# Side-chain replacements in a minibinder against an Mrr domain protein

The surface covered by the binder combines leucines and aromatic side chains, presented by helices, strands and loops, with a number of charged and polar groups. It belongs to a type IV restriction endonuclease Mrr domain-containing protein from Bacillaceae. All structures and binding outcomes described here are computational predictions, and none is an experimental measurement.

Target sequence: MEELRQSSINQIDQMNGRQFEEYSSSLYESLGYHTEVTKESGDFGADLILKNNDETIIVQAKRYSNKVSIQAVQEIVAAKGFYSANHAWVVTNNYFTAPARKLADANDVLLLDRDLLIKLSAQVNRQNTQRPTKLEQSSL

Starting minibinder, 82 residues: HRTGGEQRQADRDARWLQDFLIDFMVLSGQFRQTDDRRLRARIVRELRPKFARALRIFERFRDLRAKFGDHEIRARAFLDAN

Here is the predicted structure of the unmutated complex.
């Protein structure tokens, strides 16, 4: 797990923006969302649309070498209105500036920084590899 | 201003809240993906005491509440519905 976690973050850091969007999409599908990558990065301020029966979530996926600034949060807030989404997320392989965090808190934007992304990726990977051998649909 | 001891406690609580966010995202996802009533009940039973701990942390450290406010709203809505 430690080796896989270290390898995963190194691979994430080497991804281009599209690869990062596809990686993020696979994580959210493991959480039970239907995901759709928008055609162009930055189209109306959202990179991914997540849906389940109860909610629509828009996501920006920012693979940056520097901290994500307030602009990303401003963009996703505007996009939330355009897509009529219930929730808005910004995810990055890096960290957020303090102003970005303050604006996100004020607008109920979920921020997944590098530390949370590593933890989520590890949990999803553990979930996929630790299924019991007994059939879960059979009687217990 | 916080003392050094209070800052170390706030740092530990912030790390715990990050772990709670991840637990909530994973477990609520499993809840949505199953019709097994026993698994659904177990997920809710696991999350309720964690949410109660998160609320106690928020009462003590207001900056952590602001930082995690959307997670509080989402977790409360999930637990109230189930």
């Amino acid at each position: 797990m430690e080796e896989l976690r270290q390898s995963s973050i190194n691979q994430i850091d080497q991804m281009n923006g599209r690869q990062f969007e596809e990686y993020s999409s696979s994580l959210y599908e493991s959480l039970g969302y239907h995901t759709e990558v928008t055609k162009e990065s930055g189209d109306f301020g959202a990179d991914l649309i997540l849906k389940n029966n109860d909610e629509t979530i828009i996501v920006q996926a920012k693979r940056y070498s520097n901290k994500v600034s307030i602009q990303a949060v401003q963009e996703i807030v505007a996009a939330k209105g355009f897509y009529s989404a219930n929730h808005a997320w910004v995810v990055t392989n890096n960290y957020f500036t303090a102003p970005a965090r303050k604006l996100a808190d004020a607008n109920d934007v979920l921020l997944l920084d590098r530390d949370l992304l590593i933890k989520l990726s590890a949990q999803v990977n553990r979930q996929n590899t630790q299924r019991p051998t007994k059939l879960e649909q059979s009687s217990l | 201003h916080r003392t050094g001891g209070e800052q170390r406690q706030a740092d530990r609580d912030a790390r715990w809240l990050q772990d709670f966010l991840i637990d909530f995202m994973v477990l609520s996802g499993q809840f949505r993906q199953t019709d097994d009533r026993r698994l659904r009940a177990r997920i809710v039973r696991e999350l309720r005491p964690k949410f109660a701990r998160a609320l106690r942390i928020f009462e003590r450290f207001r900056d952590l509440r602001a930082k995690f406010g959307d997670h509080e709203i989402r977790a409360r809505a999930f637990l109230d519905a189930n």

Helix 1 of the binder lays Leu21, Ile22 and Met25 against a hydrophobic patch that includes target Leu31, Trp89, Leu116 and Leu120, while binder Gln18 and Asp19 engage target Lys119. Helix 3 reaches target Tyr33, Glu55, Arg101 and Leu110. Each step makes replacements in the parent, the best design so far, and is compared with it.

## Step 1: F31L

F31L, in helix 1, ranks about the same as the parent and is not kept. Neither phenylalanine nor leucine holds a steady contact with the target, which may explain the tolerance. New contacts elsewhere, such as binder Met25 with target Leu120, bring no evident benefit.

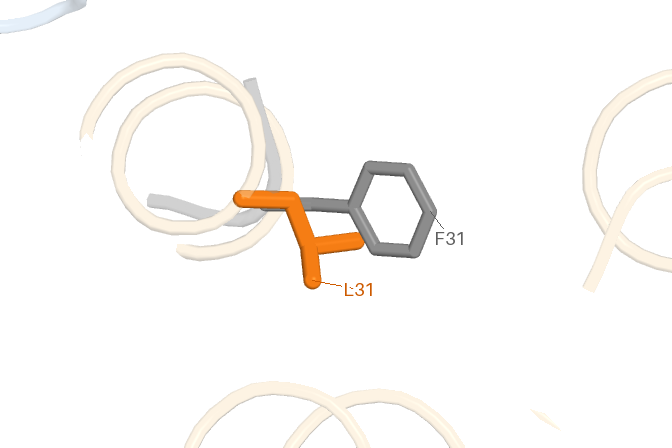
F31L, with no target residue near enough to draw; close-ups show the old side chain in gray, the new one in orange and target residues in blue. Only one of the repeated predictions is pictured each time, with dashes for its possible hydrogen bonds; the discussion ignores those that don't recur across predictions.

## Step 2: I22Y+K67L

With I22Y+K67L, the design ranks far worse. In the parent, Ile22 lies against target Leu116, Lys119 and Leu120, and Lys67 of helix 3 sits beside the like-charged target Arg101. The variant cannot be placed reliably on the target. Tyrosine may be too bulky for the site, but this pair does not separate the two effects.

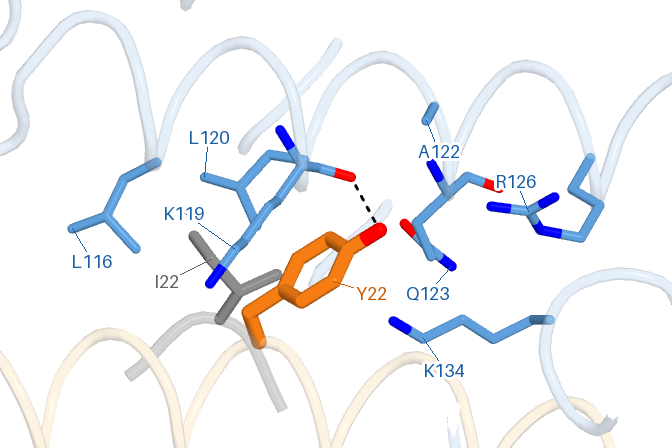
I22Y, with target residues including Leu116, Lys119, Leu120 and Gln123.

## Step 3: G29L+R32E

The helix 1 pair G29L+R32E ranks far worse than the parent. Binder Gly29 only grazes target Leu31, and binder Arg32 forms a salt bridge with target Glu55. No dependable complex emerges after the change. Crowding by leucine and repulsion between the glutamates are both plausible causes.

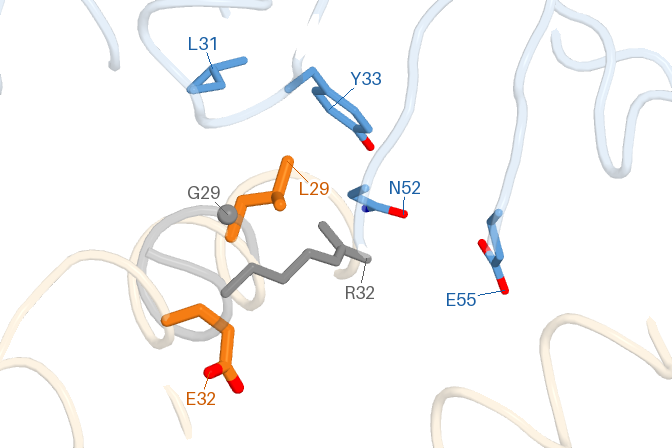
G29L+R32E, with target Leu31, Tyr33, Asn52 and Glu55.

## Step 4: R32H

R32H leaves the ranking essentially unchanged, and the parent stays. The salt bridge to target Glu55 gives way to hydrogen bonds with target Asp54 and, through the backbone, Asn53. One set of polar contacts appears to compensate for the other.

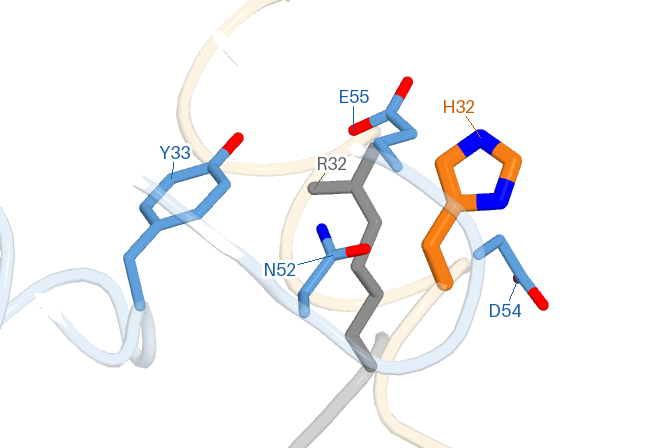
R32H, with target Tyr33, Asn52, Asp54 and Glu55.

## Step 5: Q30I+R32Y

The design carrying Q30I+R32Y ranks far worse. The parent's Gln30 brushes target Gln127 and its Arg32 pairs with target Glu55, whereas the variant has no trustworthy bound position. More hydrophobic side chains may suit these polar partners poorly, although neither replacement can be singled out.

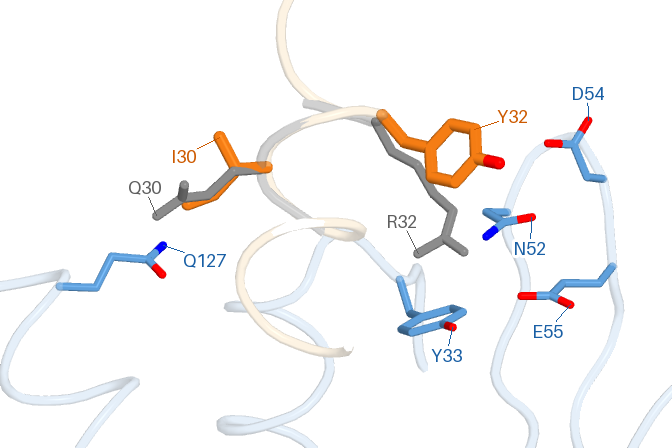
Q30I+R32Y laid onto the parent's pose, with target Tyr33, Asn52, Asp54, Glu55 and Gln127.

## Step 6: D70E

D70E, in helix 3, ranks better and becomes the parent. Aspartate scarcely reaches the target, but glutamate hydrogen-bonds to target His87 and rests against Asp108, Val109 and Leu110. The reach of an extra methylene seems to outweigh both the like charge of Asp108 and the loss of contact between binder Ile22 and target Leu116.

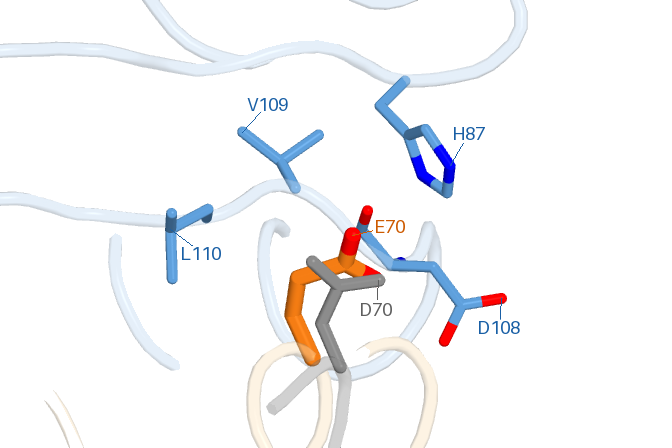
D70E, with target His87, Asp108, Val109 and Leu110.

## Step 7: L21K+L39N

L21K+L39N ranks far worse. Binder Leu21 normally meets target Leu116, while Leu39, in helix 2, has no lasting target contact. The variant's placement is uncertain. A charge on the hydrophobic face is a likely penalty, though asparagine could also disturb the binder's own fold.

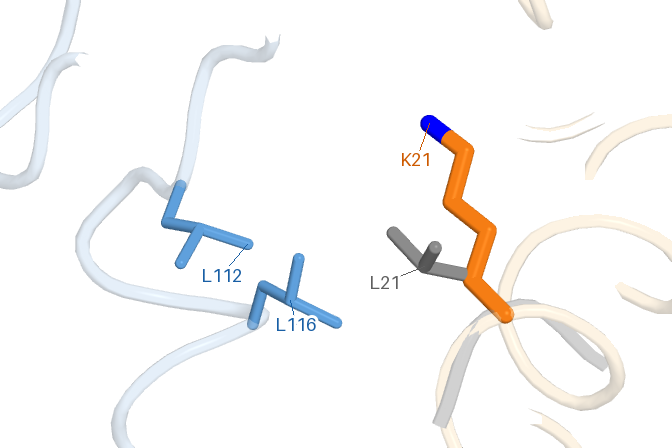
L21K, with target Leu112 and Leu116.

## Step 8: Q30E+G69S

Together, Q30E+G69S rank far better, and both are carried forward. In helix 1, Glu30 turns a marginal contact with target Gln127 into a hydrogen bond. In helix 3, Ser69 hydrogen-bonds to target Asp108, where glycine had no steady partner. Binder Glu70 also gains a hydrogen bond to target Trp89. Polar anchoring of both helices may explain the gain, but the share of each replacement is unknown.

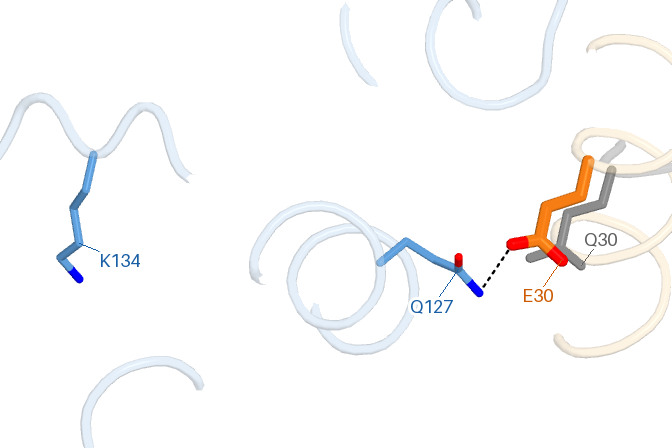
Q30E, with target Gln127 and Lys134.

## Step 9: D19N+I22V

D19N+I22V ranks far worse than the new parent. Asn19 retains a hydrogen bond to target Lys119 in place of the salt bridge. Val22 still meets target Leu116, Lys119 and Leu120, but misses Gln123, which the parent's isoleucine reaches. Binder Glu30 also loses its bond to target Gln127. Either replacement, or both, could account for the drop.

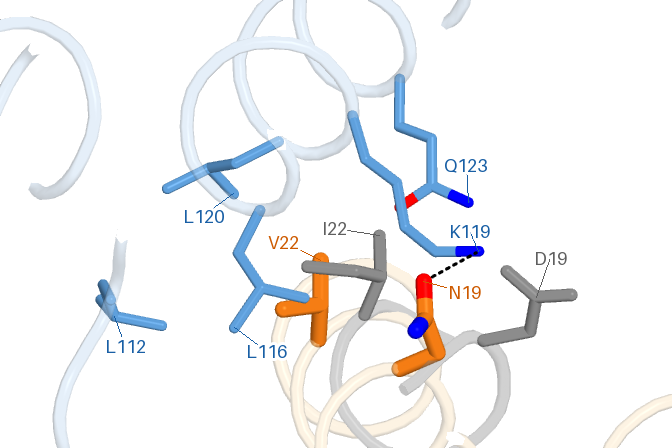
D19N+I22V, with target residues including Leu116, Lys119, Leu120 and Gln123.

## Step 10: I22L

On its own, I22L ranks worse. Leucine keeps contact with target Lys119 and Leu120 but gives up Leu116 and Gln123, and binder Leu21 also parts from Leu116. Since leucine and isoleucine are isomers, the branching of the side chain seems to matter here.

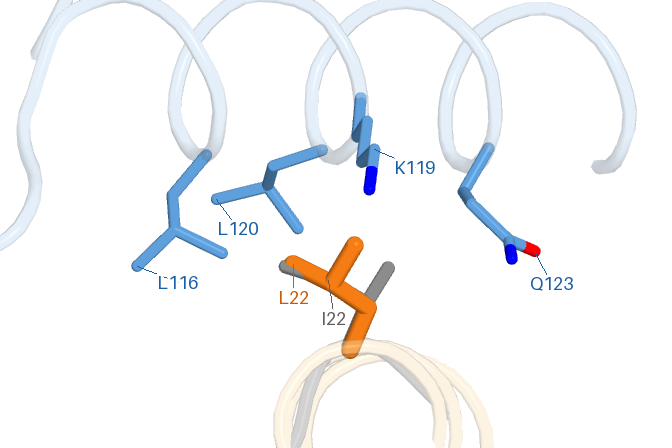
I22L, with target Leu116, Lys119, Leu120 and Gln123.

## Step 11: K67R+R74E

The helix 3 pair K67R+R74E ranks far worse. Binder position 67 stays positive beside target Arg101. Glu74 keeps arginine's contact with target His87 but loses the hydrogen bond to Tyr33 and the salt bridge to Glu55, and binder Glu70 loses its bond to target Trp89. Placing an acid near Glu55 is the likelier cause, though it is not tested alone.

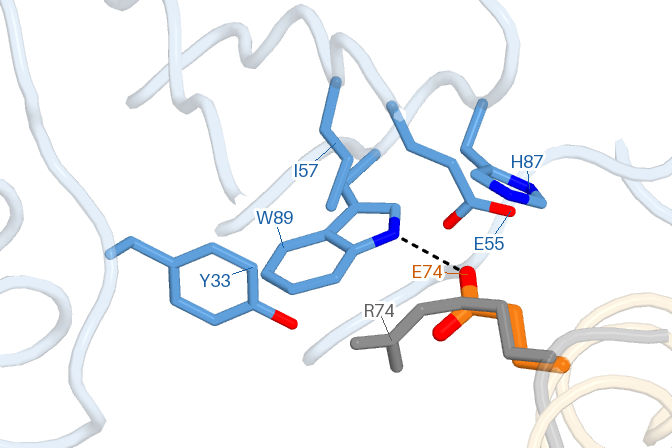
R74E, with target Tyr33, Glu55, Ile57, His87 and Trp89.

## Step 12: I22Y

As a single replacement, I22Y ranks far worse. Isoleucine's contacts with target Leu116, Lys119, Leu120 and Gln123 give way to a complex too uncertain to interpret. The ring probably cannot fit where isoleucine does, and it could be enough to explain step 2.

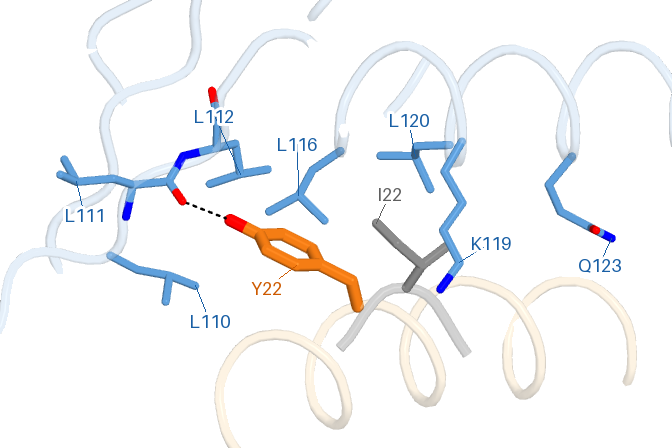
I22Y, with target residues including Leu112, Leu116, Lys119 and Leu120.

## Step 13: E30R+Q33F

With E30R+Q33F in helix 1, the design ranks far worse. In the parent, Glu30 hydrogen-bonds to target Gln127, and Gln33 bonds to the backbone of target Ser30 while lying against Gly32. The variant finds no convincing position. Phenylalanine's side chain cannot make that backbone bond, and arginine reverses a charge, so either may contribute.

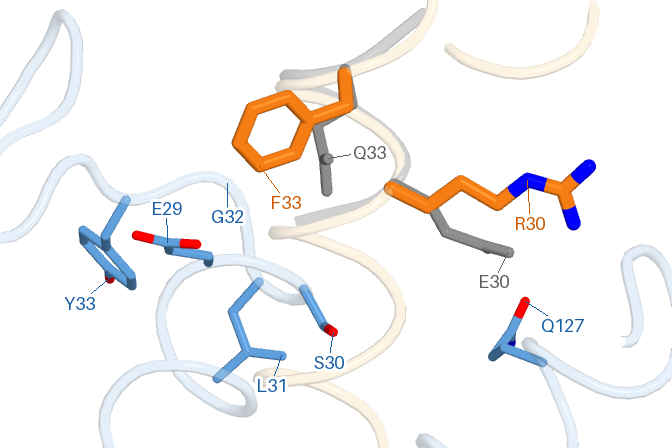
E30R+Q33F laid onto the parent's pose, with target residues including Ser30, Gly32 and Gln127.

## Step 14: E70M

E70M ranks worse than the parent. Methionine lies against target Asp108, Val109 and Leu110 but lacks glutamate's hydrogen bonds to His87 and Trp89. The binder shifts, and its Glu30 loses the bond to target Gln127. Packing alone apparently cannot stand in for the carboxylate.

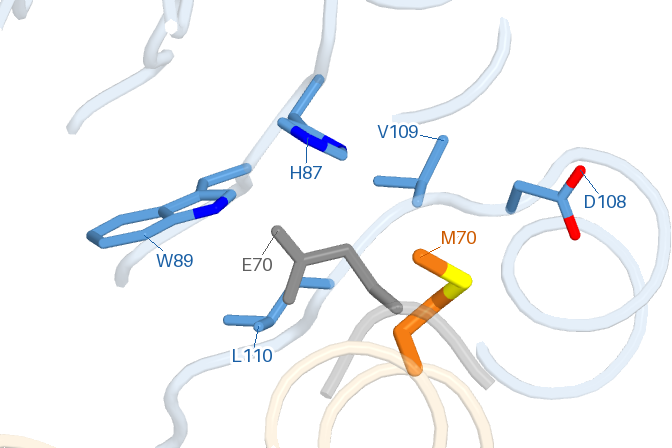
E70M, with target His87, Trp89, Asp108, Val109 and Leu110.

## Step 15: E70S

At the same position, E70S ranks far worse. Serine touches only target Leu110, and the bonds to His87 and Trp89 disappear. Binder Leu21 and Met25 also lose target Leu116 and Leu120, respectively. Serine is presumably too short to supply either glutamate's bonds or methionine's packing.

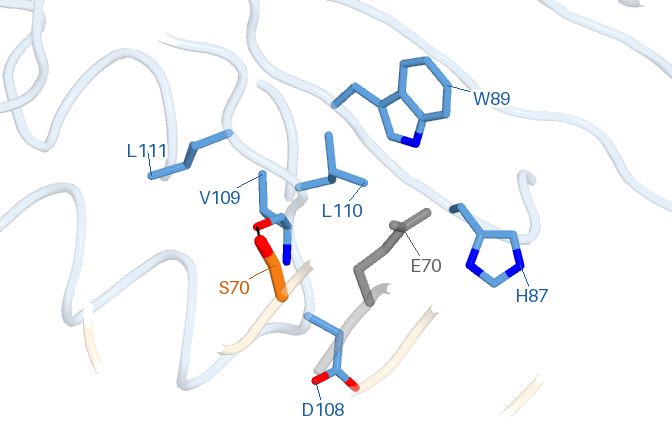
E70S, with target residues including His87, Trp89, Asp108 and Leu110.

## Step 16: K67R+H71M

K67R+H71M ranks better, and both helix 3 replacements pass into the parent. Arg67 remains near the like charge of target Arg101, and neither histidine nor methionine at binder position 71 has a steady target contact. Binder Arg74 even loses its polar bonds to target Tyr33 and Glu55. The contacts do not explain this gain.

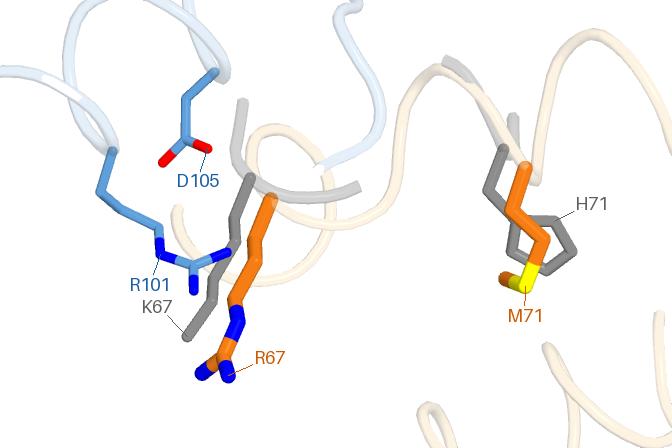
K67R+H71M, with target Arg101 and Asp105.

## Step 17: L39M+E70Q

The combination L39M+E70Q ranks far worse. Position 39, in helix 2, stays out of steady contact. Gln70 retains only target Asp108, losing His87, Leu110 and the hydrogen bond to Trp89, while binder Gln18 loses its bond to target Lys119. Glutamine matches glutamate in length, so the result suggests that charge matters, with the caveat that Met39 may contribute.

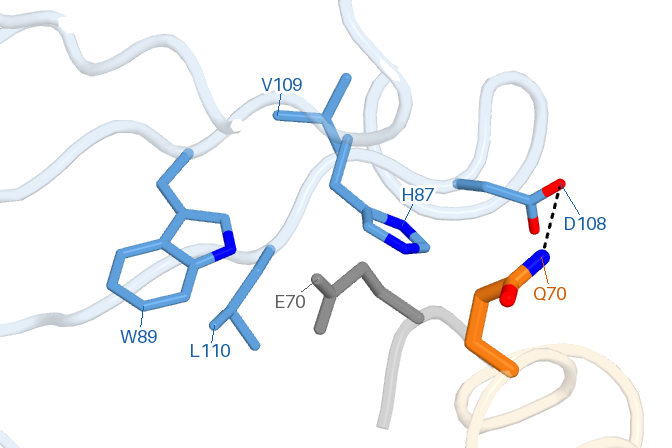
E70Q, with target His87, Trp89, Asp108, Val109 and Leu110.

## Step 18: R74L

R74L ranks about level with the parent and is not adopted. In this parent, Arg74 merely leans on target His87; leucine preserves that contact and adds Trp89. A positive charge therefore seems dispensable here in this background.

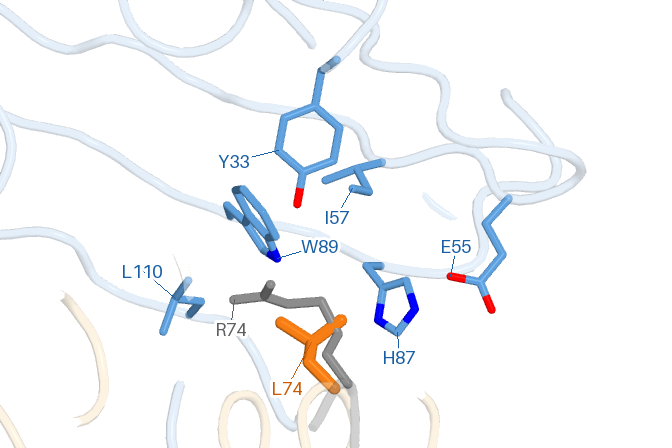
R74L, with target residues including Tyr33, Glu55, His87 and Trp89.

## Step 19: R67K+I73V

R67K+I73V, in helix 3, ranks far worse. Lys67 now presses against the like-charged target Arg101, while Val73 loses isoleucine's contact with target Asp108 and only skims His87. Closer repulsion or lost packing could be responsible, and the pair does not distinguish them.

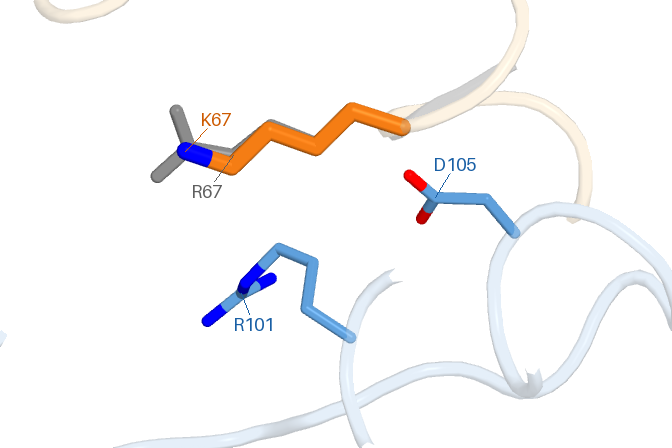
R67K, with target Arg101 and Asp105.

## The final design: Q30E+K67R+G69S+D70E+H71M

The best design is the one produced in step 16. It ranks far better than the start, and its interface is predicted with confidence.

Final sequence: HRTGGEQRQADRDARWLQDFLIDFMVLSGEFRQTDDRRLRARIVRELRPKFARALRIFERFRDLRARFSEMEIRARAFLDAN

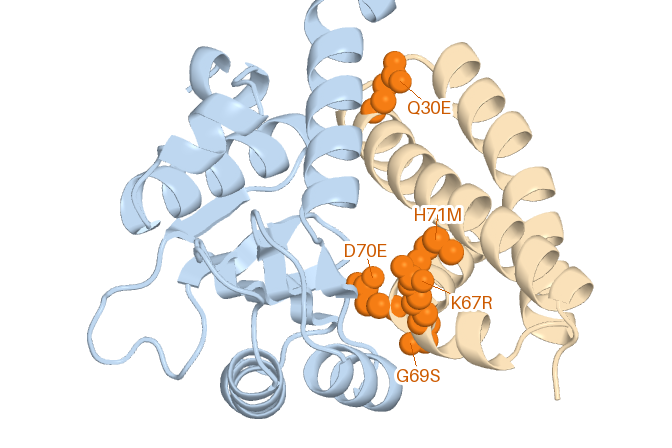
The final complex, with the target in pale blue, the binder in pale orange and the side chains that differ from the start as orange spheres.

## What the target asks of a binder

The predictions favor a hydrophobic face on helix 1, with Leu21, Ile22 and Met25 covering target Leu31, Trp89, Leu116 and Leu120. Isoleucine is preferred at position 22, where even leucine ranks worse. Polar binder residues flank this face: Gln18 and Asp19 engage target Lys119, Gln33 bonds to the backbone of target Ser30, and in the final model Glu30 and Arg32 form salt bridges with target Arg131 and Asp54, respectively.

On helix 3, the clearest preference is for glutamate at position 70, which apparently has both the length and the carboxylate to engage target His87 and Trp89. Binder Ser69 and Ile73 meet target Asp108 beside it. Glu30 with Ser69, and Arg67 with Met71, are supported only as pairs. The binder tolerates leucine at position 31 or 74 and histidine at 32.

For predicted binding, the changes to avoid are tyrosine at binder position 22 and a shorter or uncharged residue at 70. Paired replacements also argue, less directly, against a charge at 21, an acid at 32 or 74, and the loss of polar contacts at 19, 30 and 33.